# Tuning an antibody against a YdhG-like protein

The target was a bacterial YdhG-like domain-containing protein: MDISEQVEAYLVGLPEPKQADLRQVHARMLSDFPDSRLWFTDGTNEEGKVVANPNIGYGVFALTYADGSSREFYRVGMSANSSGISVYVLGLDDKTYLSRTYGAEIGKASVTGYCIKFTRLSAIDADVLHAAMSHGMTIDHTA

The starting design was an antibody Fv, with its heavy and light chains each numbered sequentially: VH: QVQLQQSGPELEKPGASVKISCKASGYTLDDLATNWVKQSHGKSLEWIGLIFADTGAASYNQKFRGKATLTVDKSSSTAYMDLLSLTSEDSAVYFCARRDDEDLQGYYWGSGTPVTVSS VL: DIELTQSPAIMSASPGEKVTMTCSASSSDDFLHWYQQKSGTSPKRWIYDTSNLVSGVPGRFSGSGSGNSYSLTISSVEAEDDATYYCQQKRKGLRTFGSGTKVEIK

Here is the predicted structure of the unmutated complex.
Amino acid sequence: MDISEQVEAYLVGLPEPKQADLRQVHARMLSDFPDSRLWFTDGTNEEGKVVANPNIGYGVFALTYADGSSREFYRVGMSANSSGISVYVLGLDDKTYLSRTYGAEIGKASVTGYCIKFTRLSAIDADVLHAAMSHGMTIDHTA
Amino acid sequence: QVQLQQSGPELEKPGASVKISCKASGYTLDDLATNWVKQSHGKSLEWIGLIFADTGAASYNQKFRGKATLTVDKSSSTAYMDLLSLTSEDSAVYFCARRDDEDLQGYYWGSGTPVTVSS
Amino acid sequence: DIELTQSPAIMSASPGEKVTMTCSASSSDDFLHWYQQKSGTSPKRWIYDTSNLVSGVPGRFSGSGSGNSYSLTISSVEAEDDATYYCQQKRKGLRTFGSGTKVEIK
Repeated sequence: MDISEQVEAYLVGLPEPKQADLRQVHARMLSDFPDSRLWFTDGTNEEGKVVANPNIGYGVFALTYADGSSREFYRVGMSANSSGISVYVLGLDDKTYLSRTYGAEIGKASVTGYCIKFTRLSAIDADVLHAAMSHGMTIDHTA
Repeated sequence: QVQLQQSGPELEKPGASVKISCKASGYTLDDLATNWVKQSHGKSLEWIGLIFADTGAASYNQKFRGKATLTVDKSSSTAYMDLLSLTSEDSAVYFCARRDDEDLQGYYWGSGTPVTVSS
Repeated sequence: DIELTQSPAIMSASPGEKVTMTCSASSSDDFLHWYQQKSGTSPKRWIYDTSNLVSGVPGRFSGSGSGNSYSLTISSVEAEDDATYYCQQKRKGLRTFGSGTKVEIK
């Protein structure tokens, strides 16, 4: 199944206004990063049981473990849940960066570690959210 | 401590464009937003927008879209605002402001750049 | 859209008096901030998230409020408090300033 089709099926299933909020964020990411890798996980295990929230992912970087092994993962992720919307900016090497840079300007959101969490897109500055997501898409992990 | 040096006063005719600069002096605030604010004589403040120095990303008050364009030169710690198609309504003092590095909820402000559009 | 109405527009006080000014928001939901601007100078952020003083702001200042109604109080005014005070609220990415309260110290 096409990843874009999986993402659309996920979005269609969300209640309003959460669906509209996620669609706006998603459309802007596709517009600005049209050649980046798109990811989707539905949060189910091999047995079809739900073990995590579904996530839309953008971009790719190498996630390296203590034993020296690595795997590919998305740079930026987005998920809806019962309390709101979570955006993950992964691959940062400073867990204080998001809160220091964006926290004072973003509006009504919880900014902790690598996660920005908010209830409604209308309660935050969507341009600041996009700036944080765009930073995650462009940082140089080998610097 | 951070100081914001704004470019000097501008006197322009209607239809012209102007570019205002805001240079930070002091250490290591390139990852912080620079905000821009308009104050017409004897009036309240209007937020124009902000720009992040490290990415160049900006957020605008919709009222100023098409009127103001924000840019940044990260290497010189300088933010810029271009005002296009000036009219007498654009006559104001324009301030830049950046987050205070000792209290991240505070801001340092430039002294302002007066722009006068003669009719 | 947010509309911030400040009251009074102008007030006078003598040193040592308590002053209170108000800011009424047409829409609630976000924290309200206060700025001080002395004549001929740039504004400064003074109080953030309704009640927290920015570093260096004297303890005689306080802020309170919720919903649609907010106040800034100076418990005992001093000559240096002669300024215009603006409230500000962020909503949907827009930063809106109130009309201002000018405090004149006699």

Every structure and binding effect described here was predicted by computation, and none was measured.

## Around target Glu105

Candidate 1 had leucine in place of heavy Tyr107 and aspartate in place of light Arg95. Predicted binding dropped steeply. Light Arg95 had formed salt bridges with target Glu105 and Asp125 and a hydrogen bond to the Glu105 backbone, whereas heavy Tyr107 had only grazed that glutamate. The variant could not be placed reliably on the target. Pointing an acid at other acids was the likely problem, though the two substitutions were not tested separately.

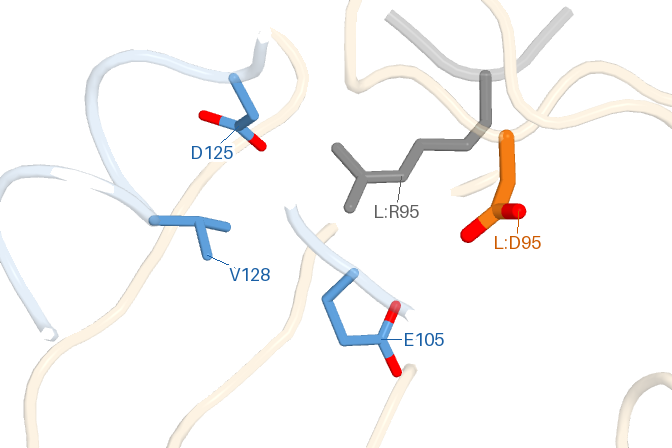
Aspartate in place of light Arg95, with the old side chain in gray, the new one in orange, and target Glu105, Asp125 and Val128 in blue. Only one of the repeated predictions is pictured each time, with dashes for its possible hydrogen bonds; the text goes by what most predictions agree on, which may be fewer bonds.

With lysine in place of heavy Leu50, candidate 2's modelled association with the target seemed to deteriorate badly. The leucine had rested against target Glu105, and the lysine version had no convincing bound structure. A positive charge beside a glutamate sounds attractive, but this spot may have been too enclosed for a long side chain whose tip needs water or a precisely placed partner.

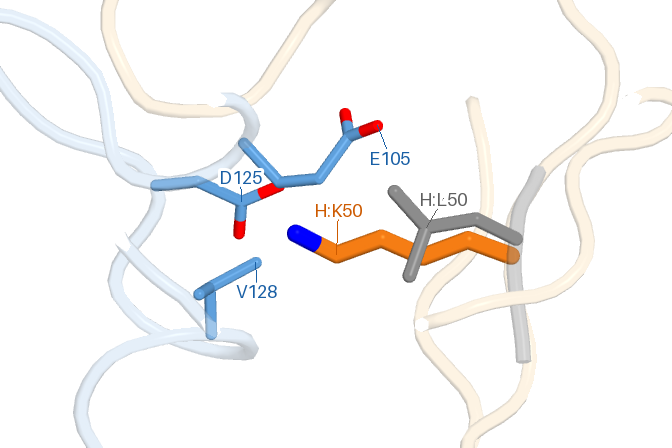
Lysine in place of heavy Leu50, laid onto the earlier design's pose, with target Glu105, Asp125 and Val128.

## Heavy CDR2 and the helix around target Ala131

Candidate 3 carried glutamate in place of both heavy Thr55 and light Asp29, and the predicted effect was roughly neutral for binding. Heavy Glu55 kept the threonine's packing against target His135 and added hydrogen bonds to that histidine and to target Tyr102. Light Glu29, like the aspartate, only skimmed the target. Heavy Arg99 and Tyr107 gained contacts, but heavy Asp54 lost its hydrogen bond to target Tyr97, so gains and costs may have cancelled. The starting design stayed.

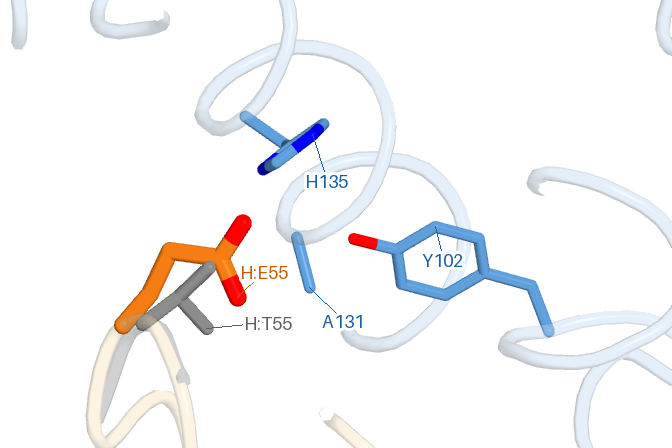
Glutamate in place of heavy Thr55, with target Tyr102, Ala131 and His135.

In candidate 4, with tyrosine in place of heavy Ala57, computed recognition of the target was greatly improved over the best design so far. The alanine had reached only target Ala131. The tyrosine lay across target His130, Ala131 and Ser134 and hydrogen bonded to target Asp32. Nearby, heavy Asp54 gained hydrogen bonds to target Tyr102 and His135, while heavy Ser59 lost its bond to target Asp127. The larger side chain probably helped by covering helix surface that alanine had left open. This substitution was carried forward.

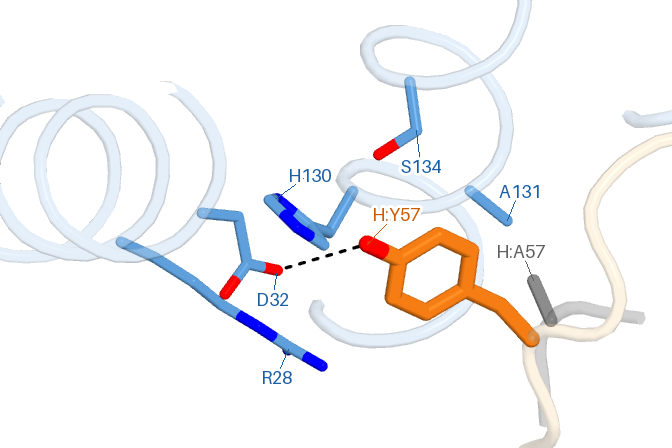
Tyrosine in place of heavy Ala57, with target Arg28, Asp32, His130, Ala131 and Ser134.

## The surrounding loops

Candidate 5, with valine in place of heavy Ala33 and arginine in place of light Lys90, was predicted to bind far less tightly than the best design so far. Heavy Ala33 had just brushed target Glu105, and light Lys90 had hydrogen bonded to the backbone of target Ala104. No dependable complex emerged. Both replacements added bulk near the same stretch of helix, so crowding was plausible, but neither could be singled out.

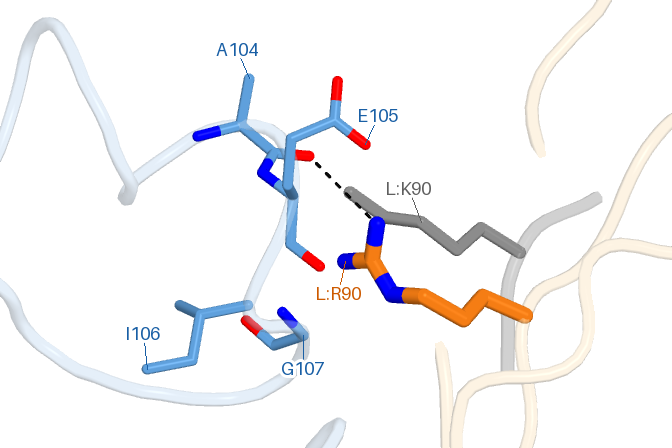
Arginine in place of light Lys90, with target Ala104, Glu105, Ile106 and Gly107.

Candidate 6 grafted isoleucine in place of heavy Leu32 and asparagine in place of light Gly93 onto the best design so far, which loosened its predicted grip. The asparagine packed against target Asp125, which glycine had scarcely reached, and heavy position 32 remained marginal. Some hydrogen bonds appeared elsewhere. However, heavy Arg99 lost its salt bridge to target Glu105 and its bond to the target Ala104 backbone, and heavy Leu104 came away from target Arg100. The branched isoleucine may have disturbed the neighboring heavy CDR3.

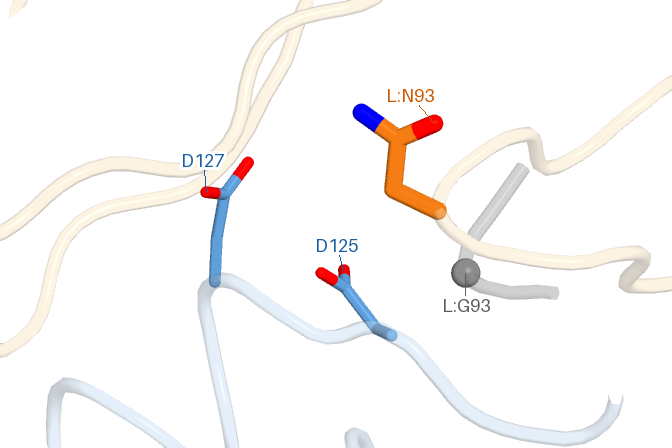
Asparagine in place of light Gly93, with target Asp125 and Asp127.

Given isoleucine in place of heavy Leu104 and glycine in place of light Asp29, candidate 7's expected binding fell sharply. The leucine had leaned on target Arg100, and the aspartate had made a backbone hydrogen bond with target Lys108. Altered packing or a floppier light CDR1 could have been responsible, but there was no trustworthy bound structure to check.

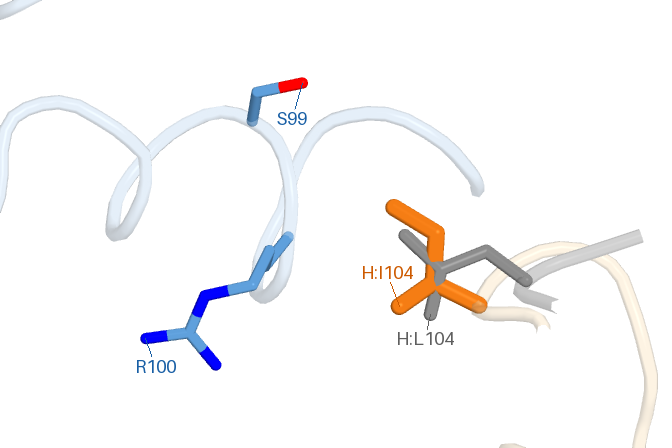
Isoleucine in place of heavy Leu104, with target Ser99 and Arg100.

With arginine in place of heavy Ala58 and tyrosine in place of light Lys92, candidate 8's computed association appeared much weaker. The alanine had made glancing contact with target Asp127, and the lysine had lain against target Ser122. The variant's position on the target was uncertain, and those modest earlier contacts did not explain so large a loss.

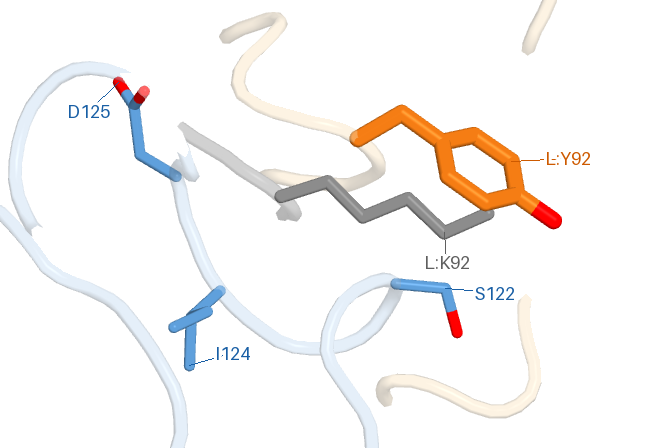
Tyrosine in place of light Lys92, with target Ser122, Ile124 and Asp125.

Candidate 9 put serine in place of heavy Asp31 and glycine in place of light Asp30, with an about neutral effect on predicted binding. The serine still packed against target Tyr97, but traded the aspartate's hydrogen bond there for a bond and packing with target Thr101. Light position 30 grazed target Lys108 either way. It looked like an even exchange, and neither substitution was kept.

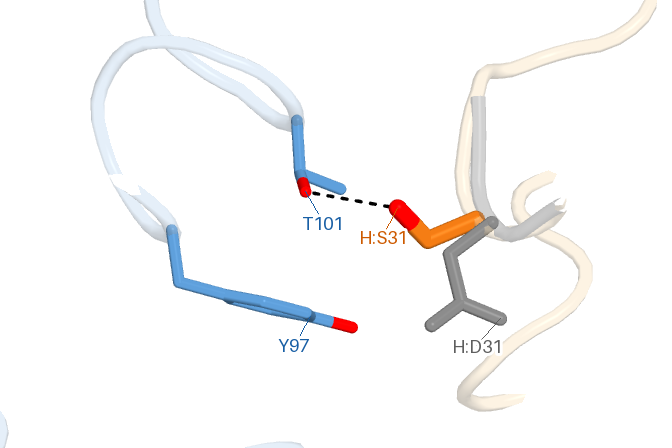
Serine in place of heavy Asp31, with target Tyr97 and Thr101.

## The acidic patch and its neighbors

In candidate 10, with arginine in place of heavy Leu50 and phenylalanine in place of heavy Tyr57, modelled recognition was far poorer than in the best design so far. No reliable docking was found. Phenylalanine lacked the hydroxyl for the hydrogen bond to target Asp32, but the stronger suspect was the arginine. Like the lysine in candidate 2, it replaced leucine's packing against target Glu105 with a long, charged side chain.

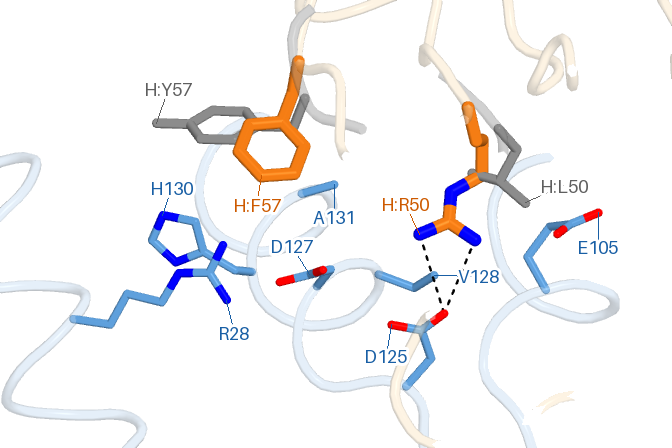
Phenylalanine in place of heavy Tyr57 and arginine in place of heavy Leu50, with target residues including Glu105, Asp125, His130 and Ala131.

Candidate 11, with methionine in place of heavy Leu104 and arginine in place of light Lys90, was expected to bind much less tightly than the best design so far. The methionine preserved packing against target Arg100. The arginine kept the bond to the target Ala104 backbone, packed against target Glu105 and Gly107, and formed a salt bridge with that glutamate, to which heavy Tyr107 also gained a hydrogen bond. Yet heavy Arg99 lost its own bonds to target Ala104 and Glu105, as in candidate 6. The newcomer may have displaced a better-positioned partner.

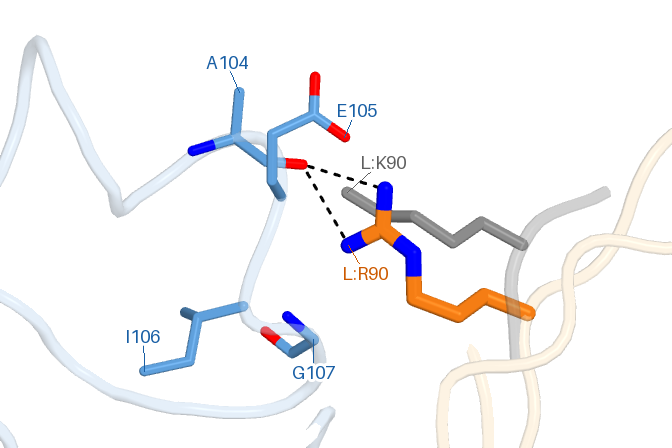
Arginine in place of light Lys90, beside target Ala104, Glu105, Ile106 and Gly107.

Introducing leucine in place of heavy Asp31 and asparagine in place of heavy Ser59 greatly loosened candidate 12's predicted grip. The aspartate had hydrogen bonded to target Tyr97, while the serine had bonded to target Asp125 and nestled against target Asp127. The new contacts could not be modelled with confidence. Since heavy position 31 had accepted serine, it may have needed a small polar group, or the asparagine may have been too large for its site.

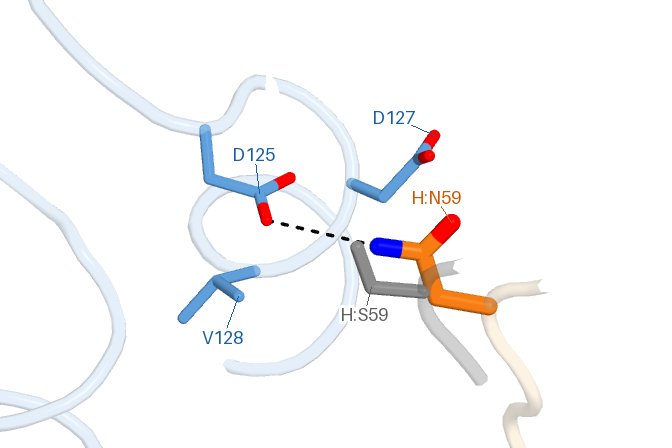
Asparagine in place of heavy Ser59, with target Asp125, Asp127 and Val128.

## Heavy CDR2 and the light-chain loops

Candidate 13 had valine in place of heavy Tyr57 and glutamate in place of light Lys92, and predicted binding rose. The valine held on to target His130 and Ala131 but gave up the tyrosine's contacts with target Asp32 and Ser134. The glutamate only brushed target Ser122, where lysine had packed, and target Ile124. Heavy Asp54 also lost its bond to target Tyr97. These contacts did not explain the gain, although they suggested that the tyrosine's hydrogen bond was dispensable. Both substitutions were carried forward.

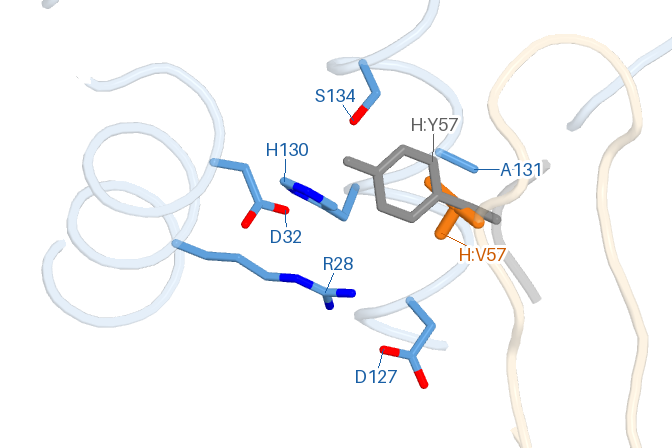
Valine in place of heavy Tyr57, with target residues including Asp32, His130, Ala131 and Ser134.

With glutamate in place of light Phe31 and asparagine in place of light Gly93, candidate 14's modelled association seemed to improve. Light position 31 made no lasting target contact before or after, while the asparagine again packed against target Asp125. The same asparagine had been part of a loss in candidate 6, so the accompanying substitution or the changed background probably mattered. Both substitutions were kept.

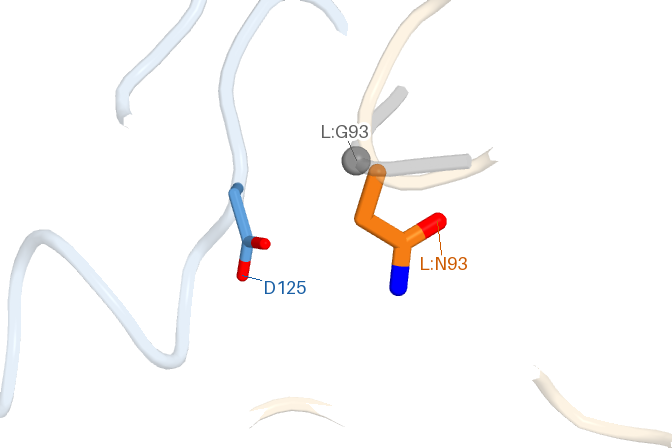
Asparagine in place of light Gly93, with target Asp125.

## The whole interface

Candidate 14 was the best design overall, with a confidently modelled interface and far better predicted binding than the start. It differed by heavy Val57 and light Glu31, Glu92 and Asn93: VH: QVQLQQSGPELEKPGASVKISCKASGYTLDDLATNWVKQSHGKSLEWIGLIFADTGVASYNQKFRGKATLTVDKSSSTAYMDLLSLTSEDSAVYFCARRDDEDLQGYYWGSGTPVTVSS VL: DIELTQSPAIMSASPGEKVTMTCSASSSDDELHWYQQKSGTSPKRWIYDTSNLVSGVPGRFSGSGSGNSYSLTISSVEAEDDATYYCQQKRENLRTFGSGTKVEIK

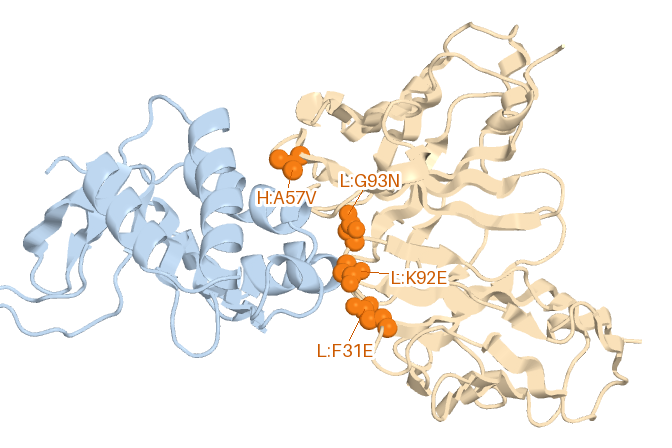
The final complex, with the target in pale blue, the binder in pale orange and side chains that differ from the start as orange spheres.

The predictions favored hydrophobic cover for the target's helices: leucine at heavy position 50, and something larger than alanine at heavy position 57 to reach target His130 as well as Ala131. Both tyrosine and valine served there. Heavy Phe52, which was never varied, packed between the helices, and heavy Leu104 lay against target Arg100.

Around that core, the favored design met target Glu105 with heavy Arg99, light Lys90 and light Arg95, and target Asp127 with heavy Arg65. It kept small polar side chains at heavy positions 31 and 59. Glutamates at light positions 31 and 92 and asparagine at light position 93 were favored only as parts of pairs.

The predictions argued against a long positive side chain at heavy position 50. More tentatively, since the evidence came from paired substitutions, they disfavored an acid at light position 95, arginine at light position 90, and changes that pulled heavy Arg99 away from target Glu105, even when new contacts appeared in return.